Scientist: The target is a sponge NADH dehydrogenase, or possibly one domain of it: MSIKRTTKIVGLEVIPNAREVLCSLYNKTLSLLAEMPSKSAYRQNTERIIKERLKIVSTETDDNKIESIIKQGQMEELVDKAKRECSLTEKMLVWEPWKPSLGPPPPGQWDWPV

The starting minibinder has 88 residues: SSFFSEEYSLEELEEIIKKFKESGSEYFKVMADGYELLFERLKEDIEAVEKNGASEEEKEEVKKLYRETKEELEVALEKLKEDDKKNS

Structure prediction before any mutation:
Amino acid sequence: MSIKRTTKIVGLEVIPNAREVLCSLYNKTLSLLAEMPSKSAYRQNTERIIKERLKIVSTETDDNKIESIIKQGQMEELVDKAKRECSLTEKMLVWEPWKPSLGPPPPGQWDWPV
Amino acid sequence: SSFFSEEYSLEELEEIIKKFKESGSEYFKVMADGYELLFERLKEDIEAVEKNGASEEEKEEVKKLYRETKEELEVALEKLKEDDKKNS
């Protein structure tokens, strides 16, 4: 007897259109990555992985097959991870850790907005 | 393994990321989160190259990725060191 997976994953909701949500999140993440320098190790590595995953979810219609190829959990787990990585990519783009410090910031510029 | 020689130490990268986590600021915590993903993916790339009898071109691509990742982490580490100096 198979285990029922709908609504049984602690902390994860069932997402009926998970493929569409993943495609949207991966495309958004790629657009953010395209704003980073092409030489950034963060951009290059992340872009390679996200493009690969986008190709998988765009060509496979069977959720079980997508899950077995990506090997990062159920579709709802993939969506949660994609949301977290997209949010993280936004922050990395804002803070630009790959850029060298060119000296002390101008007076009044060291305070971070919340 | 020869790929994990002193020139390509994964421990060195891990130590830099650990320093970001220990700083306690949200800025360095976000950097730690982002670069930890790269670190884990780099570990997988290195393992694949070592296990599969990879071509010299494939090995060089992973070495390039390591060098670029290390250089980028070192830029971010210098920012952390500058913050520490302001505590004088």

Where do they meet?

Colleague: The binder's second and third helices lie against helical stretches of the target, around Ala41 to Arg53 and Glu85 to Trp95, and its loop from Glu96 to Ser101. Every structure and outcome here is computed, not measured.

Scientist: Then the starting design is our reference until a swap improves on it. Binder Tyr35, in helix 2, rests against target Met92 and Pro97. With Y35F, would the binder hold on more firmly?

Colleague: No, much less firmly, by prediction. Phe35 has no stable target contact, and binder Glu82 loses its hydrogen bond to target Ser101. The missing hydroxyl may have helped position the ring.

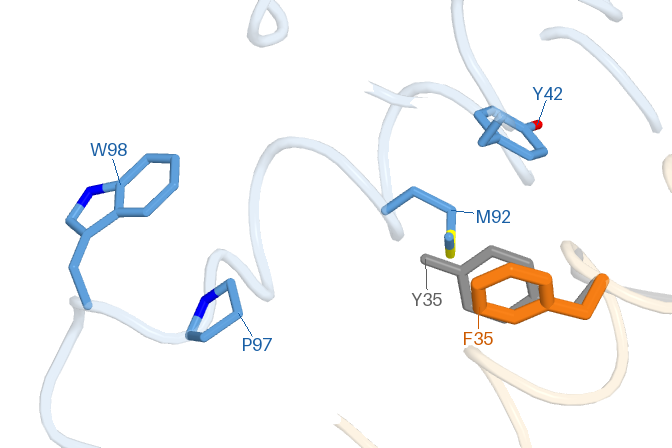
Y35F, with the old side chain gray, the new one orange, and target Tyr42, Met92, Pro97 and Trp98 blue. Only one of the repeated predictions is pictured each time, with dashes for its possible hydrogen bonds; the text counts only contacts that most of the models share.

Scientist: Binder Asp33 in helix 2 touches target Leu88, while Glu82 in helix 3 makes that Ser101 bond. How would D33I with E82N change the interaction?

Colleague: It is predicted to weaken. Ile33 still meets Leu88, but the shorter Asn82 hardly reaches Ser101. That could be the cost, though either swap may contribute.

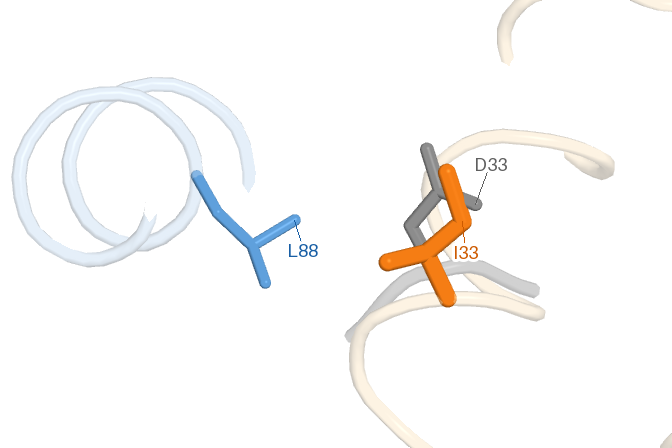
D33I beside target Leu88.

Scientist: Binder Leu38, in helix 2, nestles against target Ala41, Tyr42 and Asn45. Does L38H strengthen the hold?

Colleague: No, predicted binding gets weaker. His38 keeps those neighbours and hydrogen-bonds to Asn45, but binder Arg41 loses Asn45, and the bond to target Ser101 goes. One new hydrogen bond may not repay burying a polar ring.

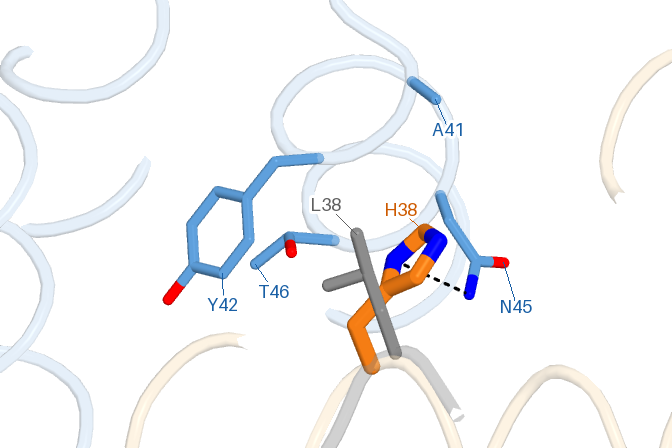
L38H among target Ala41, Tyr42, Asn45 and Thr46.

Scientist: Binder Arg41, in helix 2, touches target Asn45 and Ile49 and forms a salt bridge with Glu85, near the target's like-charged Arg53. Binder Glu68, in helix 3, grazes target Ala41 and Gln44. Would a design with R41W and E68L lose grip?

Colleague: Yes, its modelled grip loosens. Trp41 lies against target Asn45, Thr46 and Ile49, and Leu68 against Ala41. The added packing probably doesn't replace the salt bridge.

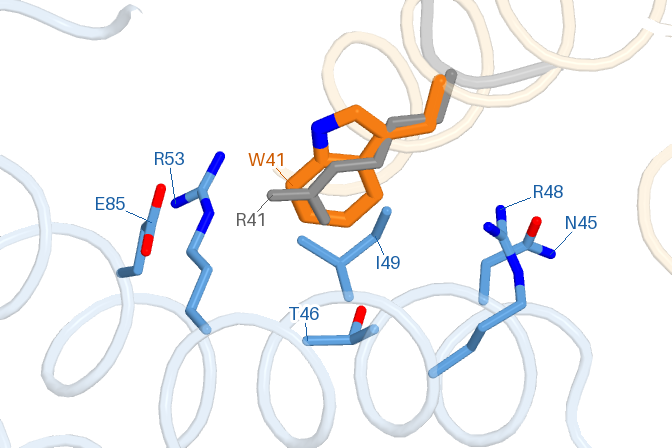
R41W with target Asn45, Thr46, Ile49, Arg53 and Glu85.

Scientist: Back to binder Tyr35, on target Met92 and Pro97. Would Y35V hold more firmly?

Colleague: No, it is expected to hold less firmly. The binder sits differently, with Val35 against target Leu88. Valine is probably too short to fill tyrosine's place.

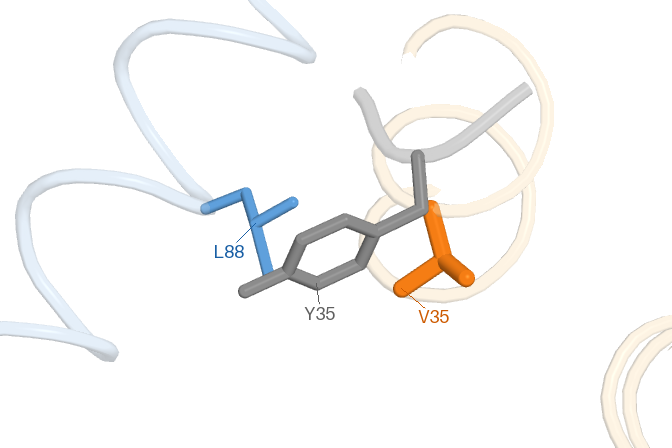
Y35V near target Leu88, with the old binder laid onto the new pose.

Scientist: Binder Leu37, in helix 2, leans on target Glu85, and binder Glu68 skims target Ala41 and Gln44. What would L37F with E68M do to the interaction?

Colleague: Weaken it greatly, in the prediction. Phe37 adds target Thr46 and Ile49, and Met68 settles onto Ala41 and Gln44. But binder Arg41 loses its salt bridge and sits near the target's positive Arg48, perhaps displaced by the ring.

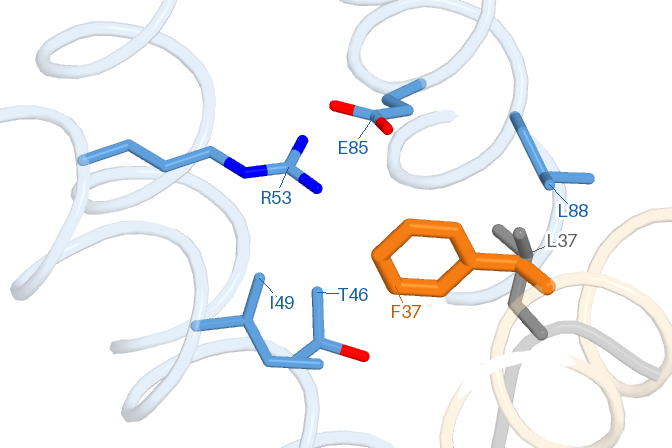
L37F with target Thr46, Ile49, Arg53, Glu85 and Leu88.

Scientist: Binder Leu38 covers target Ala41, Tyr42 and Asn45, and binder Arg41 pairs with target Glu85. Do L38D and R41L together strengthen binding?

Colleague: No, computed binding gets far weaker. Asp38 hydrogen-bonds to target Thr46 but leaves Ala41 and Tyr42, while Leu41 touches target Asn45, Arg48 and Ile49 without a salt bridge. Both the lost nonpolar cover and the lost charge pair plausibly hurt.

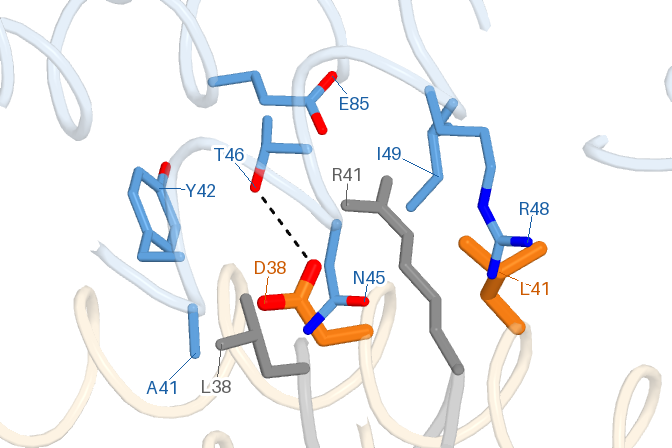
L38D and R41L with target Ala41, Tyr42, Asn45, Thr46, Ile49 and Glu85.

Scientist: Binder Met31, in helix 2, rests on target Pro97. Would M31L lose grip?

Colleague: Yes, the predicted grip loosens. Leu31 still touches Pro97, so the contacts don't explain it.

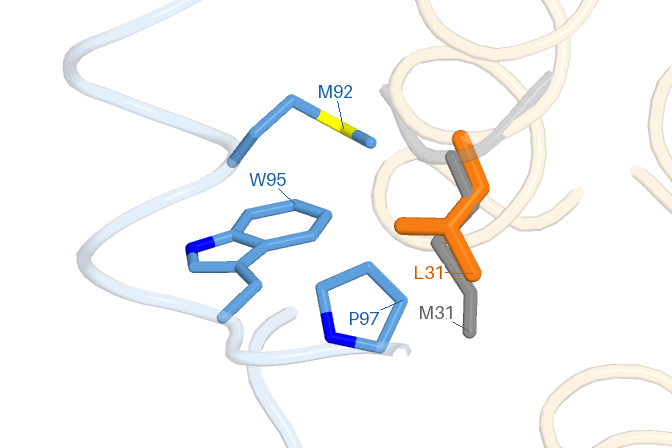
M31L near target Met92, Trp95 and Pro97.

Scientist: Binder Leu37 touches target Glu85. Binder Glu72, in helix 3, lies against target Trp98 and hydrogen-bonds to Ser40 and the backbone of Ala41 and Tyr42. Would L37E with E72D give a firmer hold?

Colleague: No, a far weaker one is predicted, and the binder can't be placed reliably. Possibly Glu37 repels Glu85, or the shorter Asp72 can't reach that backbone.

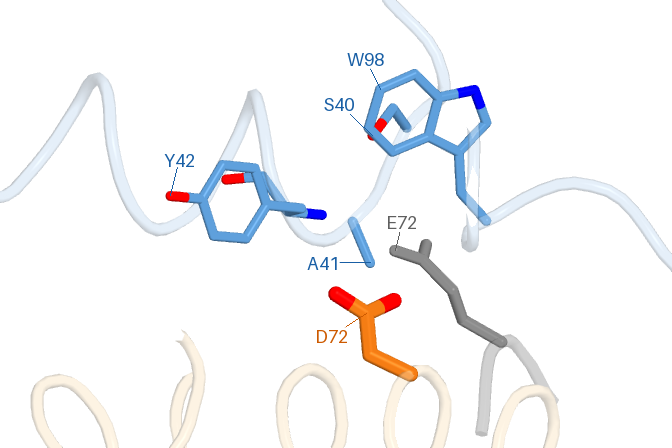
E72D with target Ser40, Ala41, Tyr42 and Trp98.

Scientist: How would L37I alone, at that contact with target Glu85, change the interaction?

Colleague: It would weaken sharply, as modelled. Ile37 meets target Leu88 instead, and helix 3 contacts rearrange, with binder Val75 leaving target Pro100. Branching next to the backbone may fit poorly here.

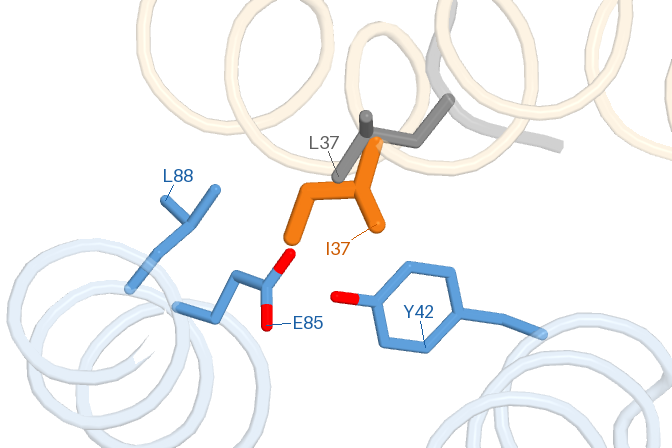
L37I near target Tyr42, Glu85 and Leu88.

Scientist: Does L38Y, replacing the leucine against target Ala41, Tyr42 and Asn45, strengthen the hold?

Colleague: No, predicted binding gets much weaker. No trustworthy arrangement emerges, so there are no contacts to read. The ring may simply be too large.

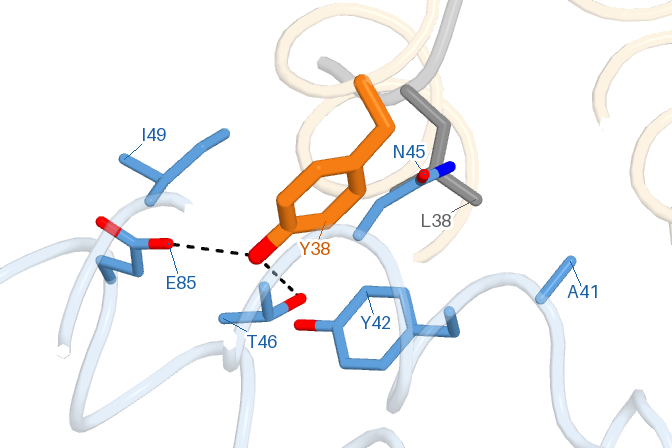
L38Y with target Ala41, Tyr42, Asn45 and Thr46.

Scientist: In helix 3, binder Glu68 only brushes target Ala41 and Gln44, and binder Leu73 has no lasting target contact. Would E68D with L73M lose grip?

Colleague: No, its predicted grip tightens, and this becomes the reference. Asp68 still only brushes the target and Met73 makes no lasting contact, though binder Met31 gains target Met92. The effect may be indirect, and neither swap can be credited alone.

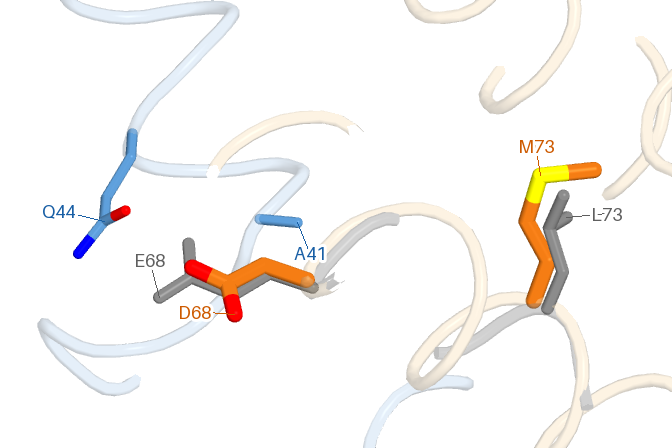
E68D and L73M with target Ala41 and Gln44.

Scientist: Binder Leu38 still meets target Ala41, Tyr42 and Asn45, while binder Leu65, in helix 3, grazes target Asn45 and Arg48. Would adding L38W and L65I make the hold firmer?

Colleague: No, much less firm, by prediction. Trp38 keeps Ala41 and Tyr42, and Ile65 stays marginal. The binder shifts, parting its Asp33 from target Leu88 and its Tyr35 from target Pro97. Bulk at 38 is again a likely problem.

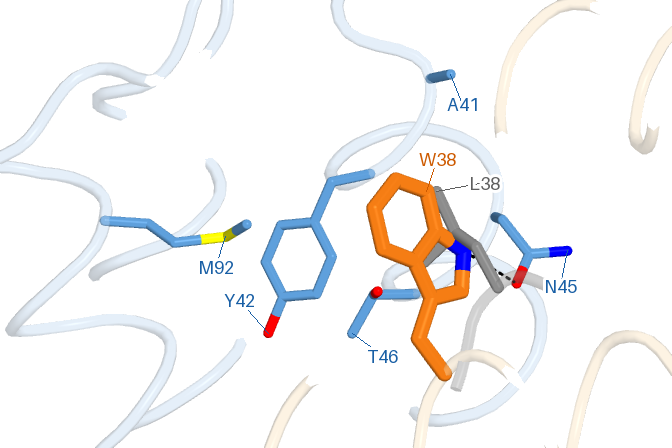
L38W among target Ala41, Tyr42, Asn45, Thr46 and Met92.

Scientist: Binder Tyr27, in helix 2, lies on target Trp95. How would Y27E change the interaction?

Colleague: It is predicted to strengthen it, so Y27E joins E68D and L73M in the reference. Glu27 still touches Trp95, binder Ala76 gains target Pro97, and binder Met31 loses target Met92. Glutamate may suit a partly exposed edge, but the contacts give no clear reason.

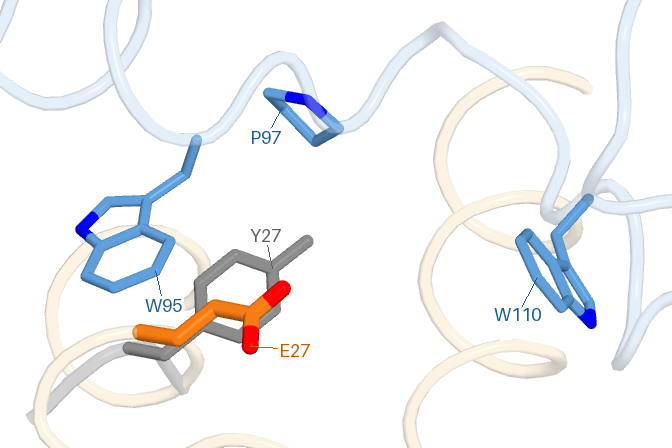
Y27E near target Trp95, Pro97 and Trp110.

Scientist: Binder Ala76, in helix 3, now sits against target Pro97. Does A76H strengthen binding?

Colleague: No, modelled binding gets far weaker. His76 hydrogen-bonds to Pro97's backbone and touches target Trp98, but binder Tyr35, Glu72 and Val75 each lose a contact with that loop. The larger side chain seems to crowd them out.

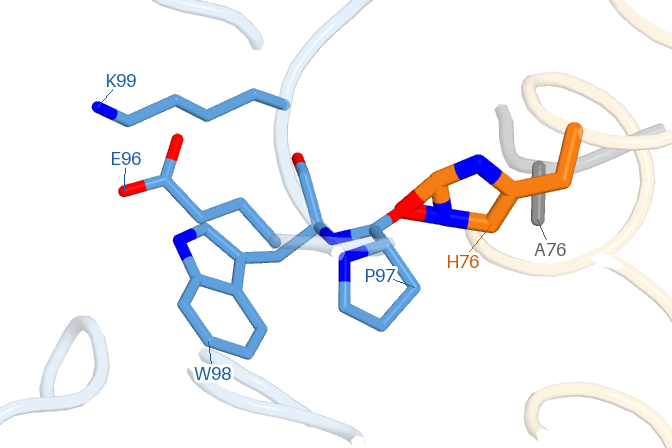
A76H beside target Glu96, Pro97, Trp98 and Lys99.

Scientist: Take that alanine on target Pro97 again, plus binder Asp84, which has no regular target partner in helix 3. Would A76I with D84N lose grip?

Colleague: Yes, the expected grip loosens greatly. Ile76 reaches target Met92 as well as Pro97, and Asn84 remains unengaged. The binder shifts, its Val30 losing target Met92 and Trp95, and its Met31 losing Pro97. Isoleucine may act as a wedge.

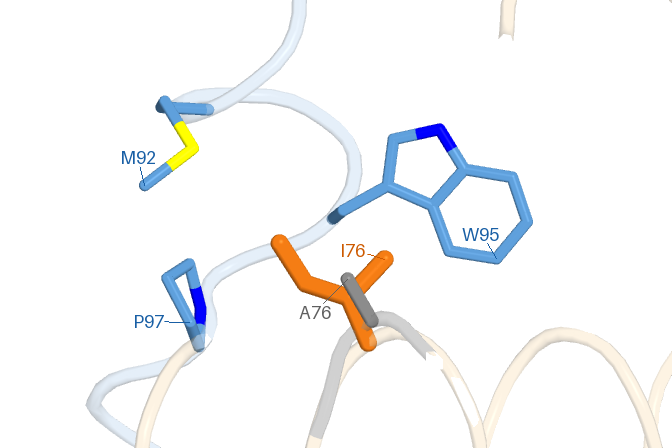
A76I near target Met92, Trp95 and Pro97, with the old binder laid onto the new pose.

Scientist: Binder Glu27 touches target Trp95. With E27W, would the binder hold more firmly?

Colleague: No, less firmly, in the prediction. Trp27 touches the same residue, which leaves the cause unclear, but both aromatics here trail glutamate.

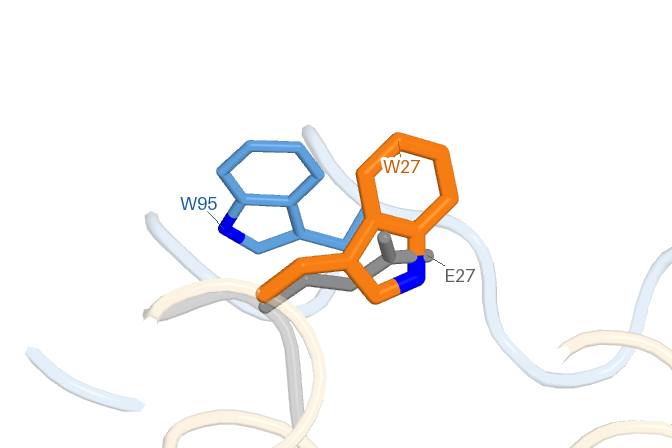
E27W beside target Trp95.

Scientist: Binder Asp33 rests on target Leu88. How would D33E change the interaction?

Colleague: The prediction suggests little change, so the reference keeps Asp33. Glu33 also meets Leu88, and there is apparently room for a longer acid.

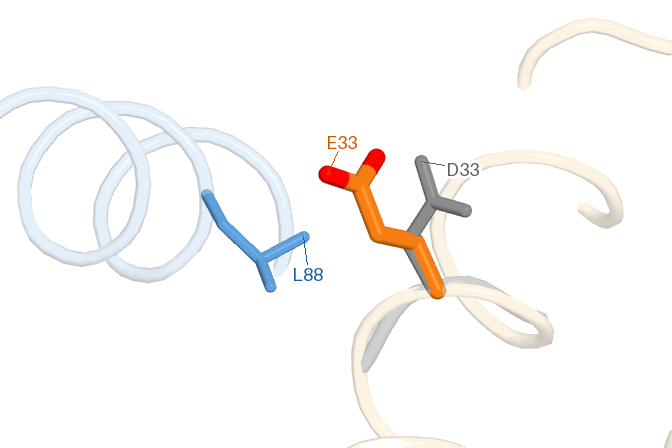
D33E beside target Leu88.

Scientist: In helix 3, binder Val75 and Ala76 touch target Pro100 and Pro97, respectively. Does V75I with A76I strengthen the hold?

Colleague: No, predicted binding gets much weaker. Ile75 moves to Pro97, Ile76 adds target Met92, and binder Val30 and Met31 lose the same contacts as in the other A76I design. That implicates the shared swap without isolating it.

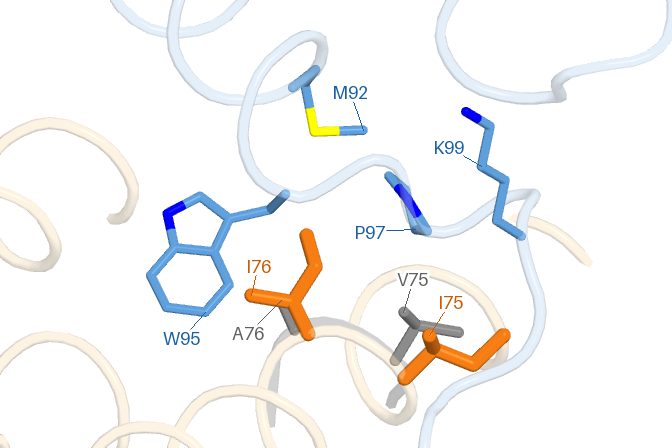
V75I and A76I near target Met92, Trp95, Pro97 and Lys99, with the old binder laid onto the new pose.

Scientist: Which design comes out best overall?

Colleague: The one carrying Y27E, E68D and L73M. Its interface is confidently modelled, and it is predicted to bind far better than the start: SSFFSEEYSLEELEEIIKKFKESGSEEFKVMADGYELLFERLKEDIEAVEKNGASEEEKEEVKKLYRDTKEEMEVALEKLKEDDKKNS

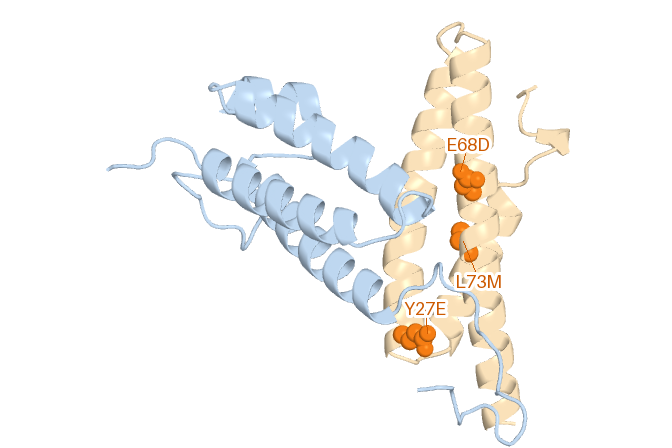
The final complex, with the target pale blue, the binder pale orange, and the Y27E, E68D and L73M side chains as orange spheres.

Scientist: So what does this target want from a binder?

Colleague: On helix 2, the predictions favor Tyr35 and Met31 against target Pro97, leucines at 37 and 38, and Arg41 paired with target Glu85. They prefer glutamate to an aromatic at 27, beside target Trp95, and accept either acid at 33. On helix 3, they favor a small Ala76, Asp68 and Met73 taken together, and keeping Glu72, Val75 and Glu82, though those three change only alongside other swaps. Binder Val30, Asp45 and Lys79 supply packing, a salt bridge and backbone hydrogen bonds, respectively, but go untested.

The predictions argue against rings or charge at 38, reshaping Leu37, trimming Tyr35 and enlarging Ala76. On this surface, a new contact often comes at the expense of those already in place.